Substitutions in a minibinder against Trichoplax translocator protein

The target is the translocator protein of Trichoplax.

Target sequence: MIEWAKIAIAISIPQIGSYVSNHVAISIDNSWYRNLKKPHMFNTPSWIISPFQITTYSATGYASYLVLRGMDNFGDGAAIALTFYGASLALNFTWLPLCYQTKNLGLATVGALATWGCAIQCVRRFYPISITAGRLTIPYLAWLSYKAIFNIAVWWHNSKGEEIE

Starting binder sequence: EEEEKKKKEKKKKTLKKIKEIVKEFIDLLKEVVKARRSGSPEDFRDVFEKFVEIMEKVRKVADDSEDPFLKFLAIIMAEAFPITFILLLL

Modelled complex:
């Protein structure tokens, strides 16, 4: 049966995307970003974040497989749901390289909010197709909410100096 | 002022083309559903060829667009469309 292969591929897509995004971001000079003021409450160790990300992307990848299985029954609804999923992943993977490359917190914030919005639509559209798929994408939405709040906080802390001038 | 008007018209024309590309991709997804049901190698070939055509259109928008927002949209499409397309072929 090729079902396990489909599951493996679906789980691998967000994992590979996350890895490639990080690799590209590391290759870009990030000294500007490291010097930004960051709220202390977002100083979570990477040994906690990395397992959470891996688990979250695995759950979300499996959820996309469940939505894919529903495509024959839900037709265009499933295709649209997967489009929002793909859009949210593309935005999520572009966020960090975009921030480092442009040195533009405003654009990065807009991108983070767009990612979050697409993820909301993704969750909204996964639930009618598979309740399990909807539930499995909640940690992904939570993770993107955390990243959006973090980005807004960084933007807020670093914009005040410019406004006072 | 006349040059600002030309830029606005070009931006509006590019945005309309982006909307058409998105609609074309969504229509392609319907063709993927049909190809999955038929199982025909020719249907999968037609779908793949149309996908390549759509990606070339996205690439051209990314290359030709001078507006940073529209260029960003084209880059996002260049990433999102392949992700979605691969998933639907599973």
């Amino acid at each position: 049966m090729i079902e396990w292969a489909k599951i493996a591929i679906a789980i691998s897509i967000p994992q590979i995307g996350s890895y490639v995004s990080n690799h590209v971001a590391i290759s870009i000079d990030n000294s500007w970003y490291r010097n930004l003021k960051k709220p202390h409450m977002f100083n979570t160790p990477s040994w906690i974040i990395s397992p959470f990300q891996i688990t979250t992307y695995s759950a979300t990848g499996y959820a996309s497989y469940l939505v894919l299985r529903g495509m024959d029954n839900f037709g265009d609804g499933a295709a649209i749901a997967l489009t929002f999923y793909g859009a949210s992943l593309a935005l999520n993977f572009t966020w960090l390289p975009l921030c480092y490359q442009t040195k533009n917190l405003g654009l990065a914030t807009v991108g983070a909010l767009a990612t979050w919005g697409c993820a909301i639509q993704c969750v909204r559209r996964f639930y009618p197709i598979s309740i399990t798929a909807g539930r499995l994408t909640i940690p992904y939405l939570a993770w993107l909410s955390y990243k959006a709040i973090f980005n807004i906080a960084v933007w807020w802390h670093n914009s005040k100096g410019e406004e006072i001038e | 002022e006349e040059e600002e008007k030309k830029k606005k018209e070009k931006k509006k024309k590019t945005l309309k083309k982006i909307k058409e590309i998105v609609k074309e991709f969504i229509d392609l997804l319907k063709e993927v559903v049909k190809a999955r049901r038929s199982g025909s190698p020719e249907d999968f070939r037609d779908v793949f060829e149309k996908f390549v055509e759509i990606m070339e259109k996205v690439r051209k928008v990314a290359d030709d667009s001078e507006d940073p927002f529209l260029k960003f949209l084209a880059i996002i499409m260049a990433e999102a469309f392949p992700i979605t397309f691969i998933l639907l072929l599973l």

Every structure and outcome here comes from computation, so stronger and weaker describe predictions, not measured affinities.

Step 1. Would K30E+I83V bind the target more weakly or more strongly than the reference, the best design so far, which for now is the starting binder?

Prediction: Weaker, most likely. The binder's Lys30, in helix 1, grazes target Asp76, and its Ile83, in helix 3, rests on target Gly86 and Leu89. The variant has no reliable pose. Glutamate might repel the aspartate and valine might leave a gap, but the two effects cannot be separated.

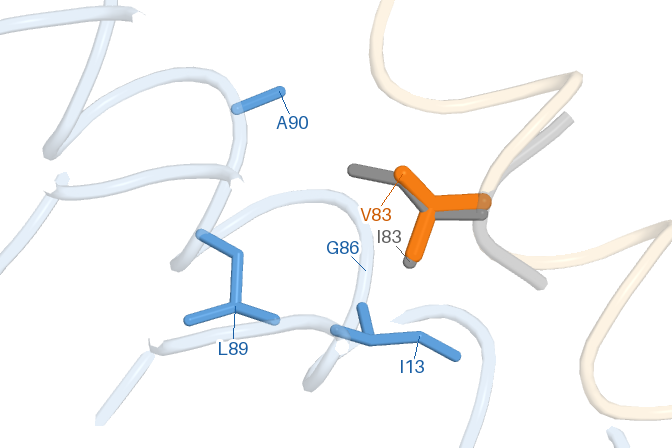
I83V near target Ile13, Gly86, Leu89 and Ala90, with the old side chain gray, the new one orange and target residues blue. In every panel, a dashed line is a polar contact in that particular model; the text counts only contacts that most of the models share.

Step 2. Is the F72Y variant a stronger binder?

Prediction: No, it is weaker. The binder's Phe72, in helix 3, lies against target Leu91, Thr94 and Leu98. Tyrosine keeps the ring and adds a hydroxyl, which may not be accommodated in this particular design. With no dependable pose, the cause stays open.

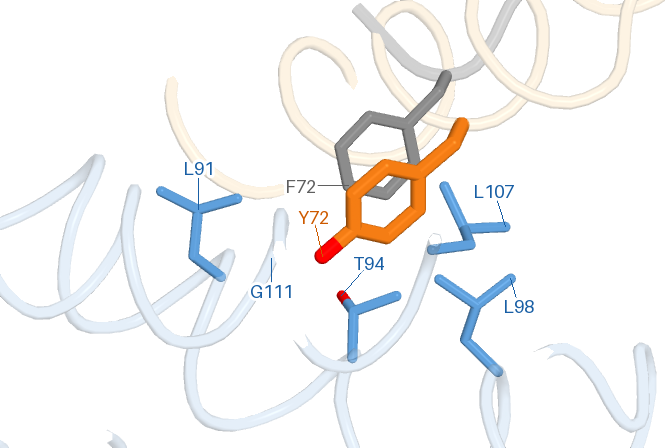
F72Y beside target Leu91, Thr94, Leu98, Leu107 and Gly111.

Step 3. Is there any binding penalty from I76T?

Prediction: Yes, a penalty. The binder's Ile76, a turn further along helix 3, meets target Ala90, Leu91 and Thr94. Threonine is smaller and more polar, so it may supply less packing than this design needs, although the variant cannot be placed with confidence.

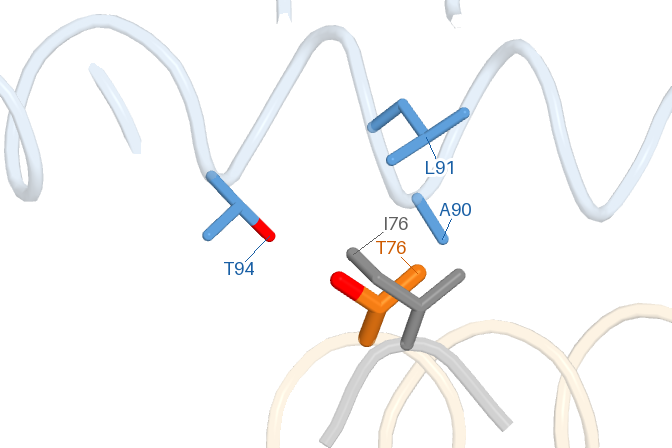
I76T with target Ala90, Leu91 and Thr94.

Step 4. In your opinion, does R37Y push the binder's affinity up or down?

Prediction: Down. From helix 1, the binder's Arg37 donates a hydrogen bond to the backbone of target Asp72. Tyrosine lacks arginine's charge and flexibility and may be unable to reproduce it. The variant's pose is too uncertain to check.

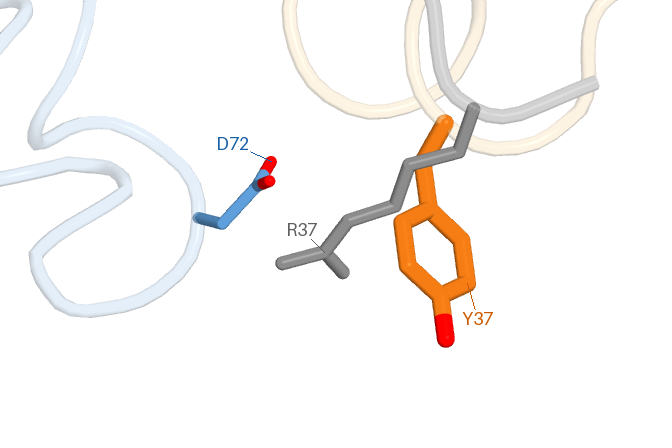
R37Y next to target Asp72.

Step 5. Would L90I bind more weakly than the reference, or more strongly?

Prediction: Weaker, most likely. Leu90, the binder's last residue, lies just beyond helix 3. Its backbone hydrogen-bonds to target Lys6 while it nestles against target Ile9 and Leu68. Isoleucine is just as hydrophobic but branches nearer the backbone, so shape may matter here. No convincing pose emerges.

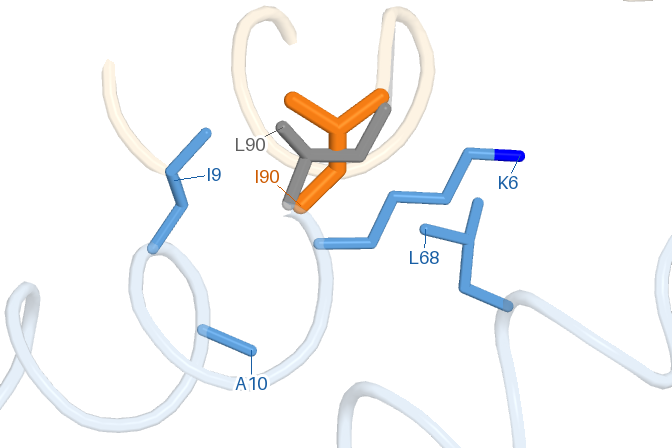
L90I among target Lys6, Ile9, Ala10 and Leu68.

Step 6. Is L29W+A80N a stronger binder?

Prediction: No, it is weaker. The binder's Leu29, in helix 1, only brushes target Ala79 and Thr83, while its Ala80, in helix 3, sits against target Ala87. A rigid tryptophan could fit poorly, or asparagine could crowd a close approach between helices. The pose is unresolved, and neither substitution can be singled out.

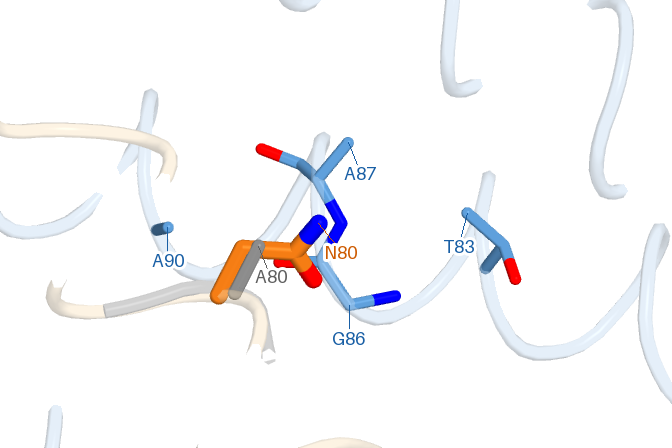
A80N facing target Thr83, Gly86, Ala87 and Ala90.

Step 7. Does L90E carry any binding penalty?

Prediction: Yes, it does. Glutamate at the binder's tip could in principle pair with target Lys6, but it gives up the leucine that covers target Ile9 and Leu68, and the variant finds no trustworthy pose. Together with the isoleucine result, this suggests a site that prefers both leucine's oiliness and its shape.

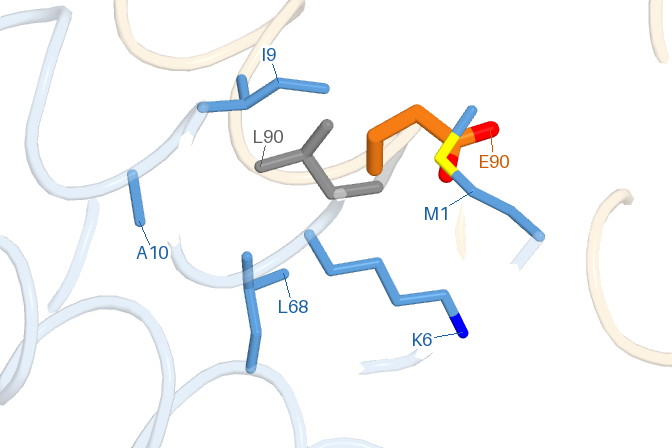
L90E near target Met1, Lys6, Ile9, Ala10 and Leu68.

Step 8. Which way do you think L87P moves affinity, up or down?

Prediction: Down. The binder's Leu87, late in helix 3, contacts target Ile13 and Tyr85. Proline has a shorter reach and no backbone NH for helical hydrogen bonding, so it plausibly costs both packing and local structure. The modelled placement is unreliable.

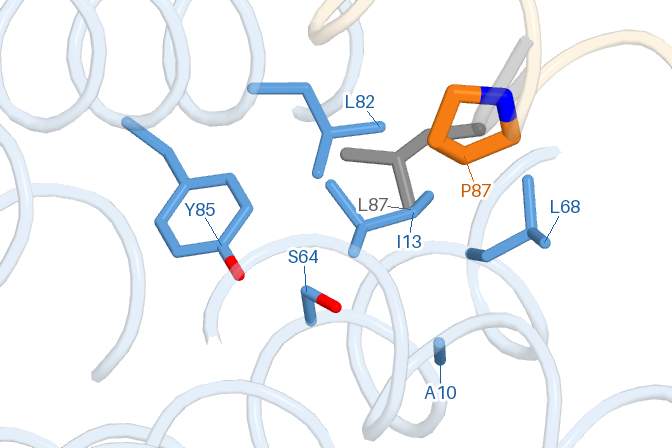
L87P with target Ala10, Ile13, Ser64, Leu68, Leu82 and Tyr85.

Step 9. Would L29R+I76T bind more weakly than the reference, or more strongly?

Prediction: Much stronger, most likely. Where the binder's Leu29 hardly reached the target, Arg29 lies along target Ala79 and Ile80 and hydrogen-bonds to target Thr83. Arginine suits such a patch, having a long nonpolar stem and a polar tip. The binder's Thr76 keeps target Ala90 and Leu91 but lets go of Thr94. Elsewhere, binder Ile83 picks up target Ile13, and binder Arg37 loses its hydrogen bond to target Asp72.

Since I76T alone was unfavorable, the gain appears to depend on Arg29, though whether threonine helps alongside it is untested. Both substitutions carry forward in the new reference.

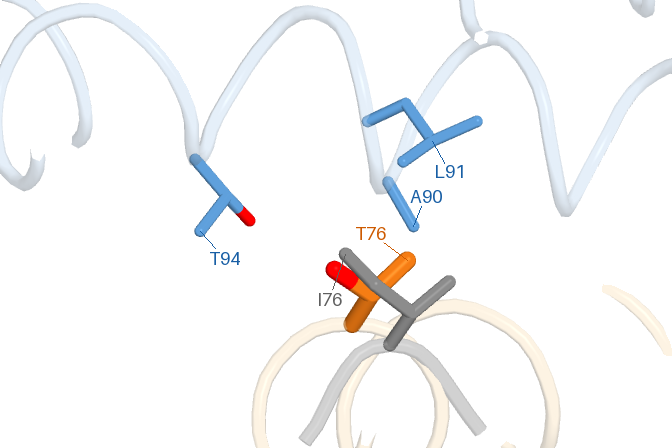
I76T against target Ala90, Leu91 and Thr94.

Step 10. Is L87F+L88I a stronger binder?

Prediction: No, it is far weaker. In the reference, the binder's Leu87 fits among target Ile13, Leu82 and Tyr85, and its helix 3 neighbor Leu88 meets target Met71, Ala79 and Leu82. Both replacements are hydrophobic, yet no credible pose remains. The bulkier ring, the shifted branch or both may spoil a snug fit.

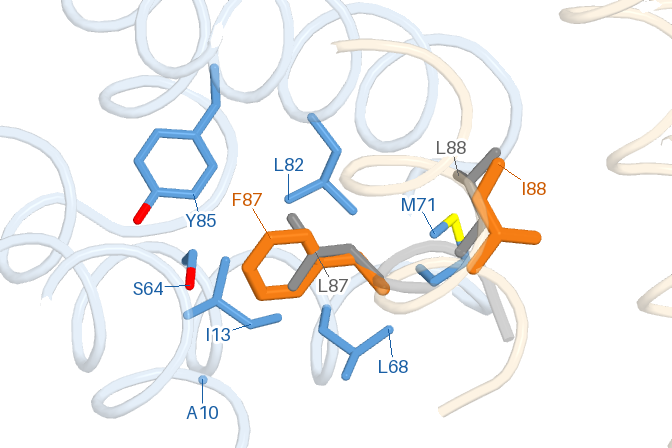
L87F+L88I amid target Ile13, Leu68, Met71, Leu82 and Tyr85.

Step 11. Is there any binding penalty from E79I+L87M?

Prediction: Yes, a large one. The binder's Glu79, in helix 3, touches target Ala90 and hydrogen-bonds to target Thr94, a bond that an isoleucine side chain cannot make. Unbranched methionine may also fill the space by target Ile13, Leu82 and Tyr85 less well than the binder's Leu87. The pose is uncertain, and either substitution could be responsible.

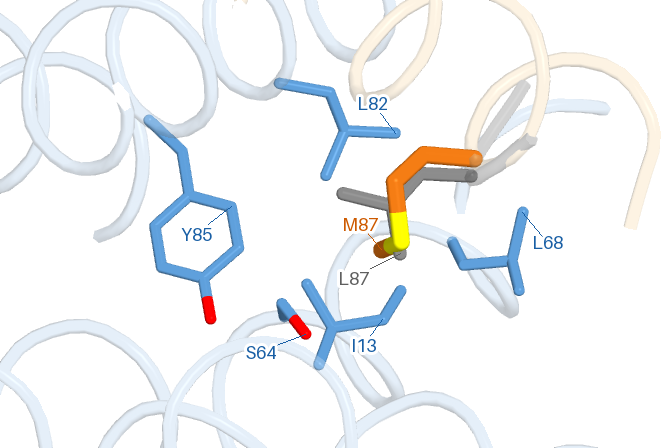
L87M near target Ile13, Ser64, Leu68, Leu82 and Tyr85.

Step 12. In your view, does R36S push affinity up or down?

Prediction: Down, and by a lot. The binder's Arg36, in helix 1, leans on target Met71, close to the acidic Asp72. Serine is probably too short to keep that contact, and it removes a positive charge. The variant yields no firm pose to confirm this.

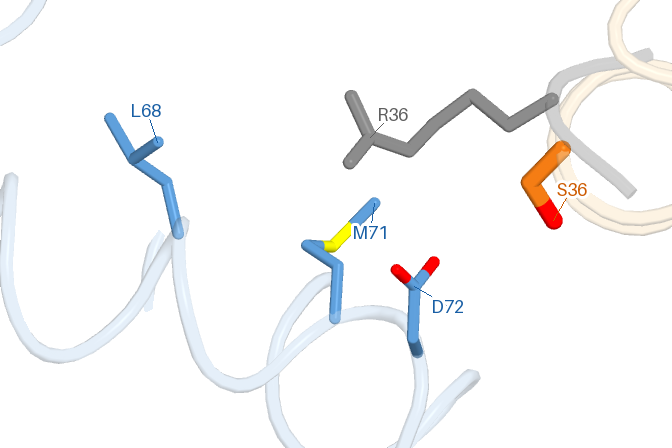
R36S laid onto the reference's pose, beside target Leu68, Met71 and Asp72.

Step 13. Would F72Y, made in the current reference, bind more weakly or more strongly?

Prediction: Stronger, most likely. The binder's Phe72 contacts target Leu91, Thr94, Leu98, Leu107 and Gly111, and Tyr72 keeps Thr94, Leu98 and Gly111. No new contact explains the gain. The same substitution was unfavorable in step 2, so its effect seems to depend on context, perhaps on how Arg29 and Thr76 seat the binder. Tyr72 joins the reference.

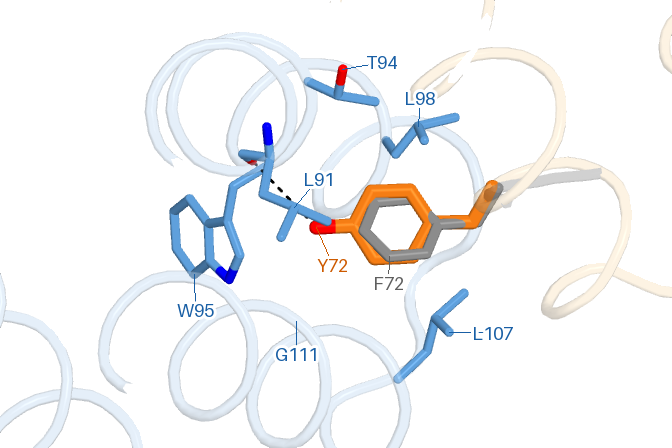
F72Y among target Leu91, Thr94, Trp95, Leu98, Leu107 and Gly111.

Step 14. Is T84Y+L90K a stronger binder?

Prediction: No, it is far weaker. The binder's small Thr84, in helix 3, sits against target Thr83, where tyrosine may not fit. Lysine at the binder's tip replaces the leucine covering target Ile9 and Leu68 and could bring a like charge near target Lys6. Without a secure pose, the loss cannot be pinned on either.

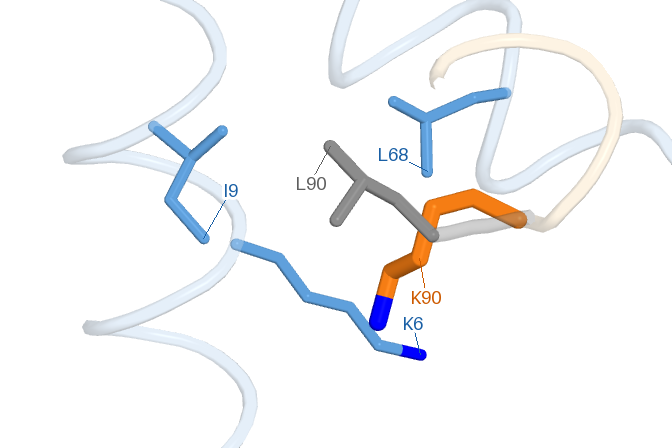
L90K laid onto the reference's pose, near target Lys6, Ile9 and Leu68.

Step 15. Does I75V bring any binding penalty?

Prediction: None, and no bonus either. The binder's Ile75, in helix 3, skims target Thr94, and the smaller valine settles against it. Meanwhile binder Val33 loses contact with Gly75 in a target loop. The position seems to tolerate either branched side chain, and the reference keeps isoleucine.

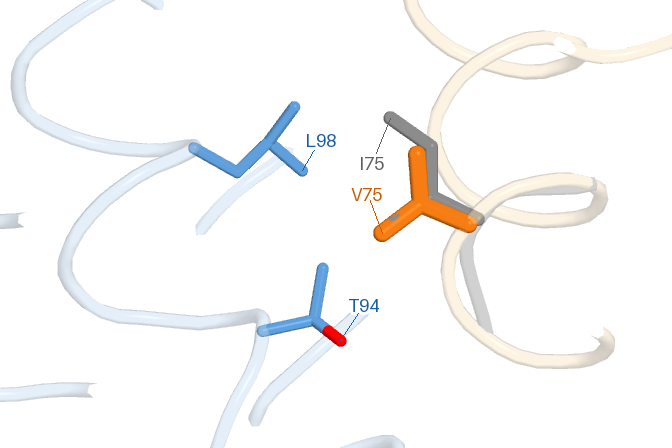
I75V with target Thr94 and Leu98.

Step 16. Do you expect L73A to move affinity up or down?

Prediction: Up. Neither leucine nor alanine at this position in the binder's helix 3 makes steady contact with the target. A turn away, however, binder Phe69 gains contacts with target Gly106 and Val110. The effect is presumably indirect, with the smaller side chain letting the ring or the helix shift. Ala73 is carried forward.

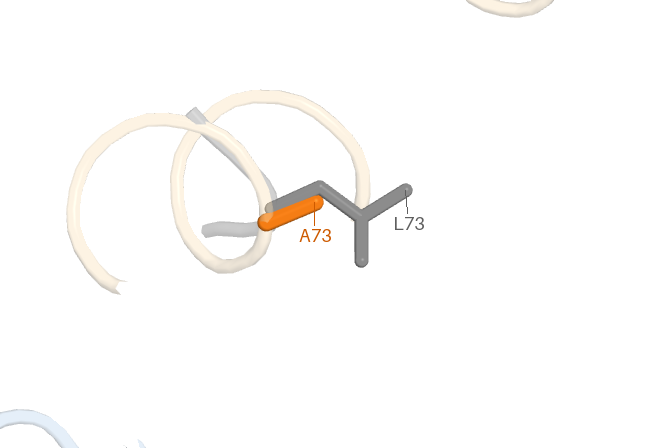
L73A, with no target residue close enough to be drawn.

The best design overall is L29R+F72Y+L73A+I76T. It has a confidently modelled interface and is predicted to bind far more strongly than the starting binder.

Final binder sequence: EEEEKKKKEKKKKTLKKIKEIVKEFIDLRKEVVKARRSGSPEDFRDVFEKFVEIMEKVRKVADDSEDPFLKYAAITMAEAFPITFILLLL

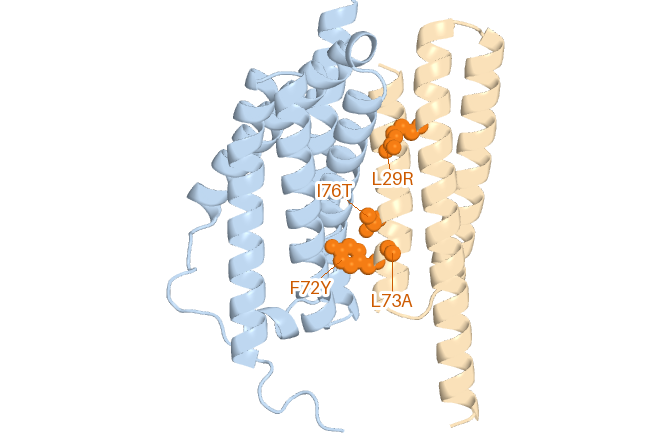
The whole final complex, with the target pale blue, the binder pale orange and the side chains that differ from the start as orange spheres.

The predictions favor a mostly hydrophobic helix 3 laid along the target's helices. At one end they favor aromatic rings, with binder Phe69 on target Gly106, Leu107 and Val110, and binder Tyr72 among target Leu91, Thr94, Trp95, Leu98, Leu107 and Gly111. In the final model, Tyr72 also hydrogen-bonds to the backbone of target Leu91. Behind these rings, alanine is preferred to leucine at binder position 73. At the other end, the predictions favor keeping binder Ile83, Leu87, Leu88 and Leu90 against the nonpolar surface that includes target Ile9, Ile13, Leu68, Met71, Leu82, Tyr85 and Leu89.

Between those ends, the favored design keeps compact side chains at binder positions 76, 80 and 84, and a hydrogen-bonding Glu79 facing target Thr94. From helix 1, the predictions favor long arginines: Arg29 reaches target Thr83, while Arg36 covers target Met71 and, in the final model, forms a salt bridge with target Asp72.

They disfavor serine at binder position 36, proline at 87, and isoleucine or glutamate at 90, as well as tyrosine at 37 in the starting design. Added bulk at 80, 84 or 87 is also suspect, though it was tried only in pairs of substitutions. Finally, Tyr72 and Thr76 are favored only in designs containing Arg29, so a substitution predicted to hurt on its own can be worth revisiting once the interface has changed.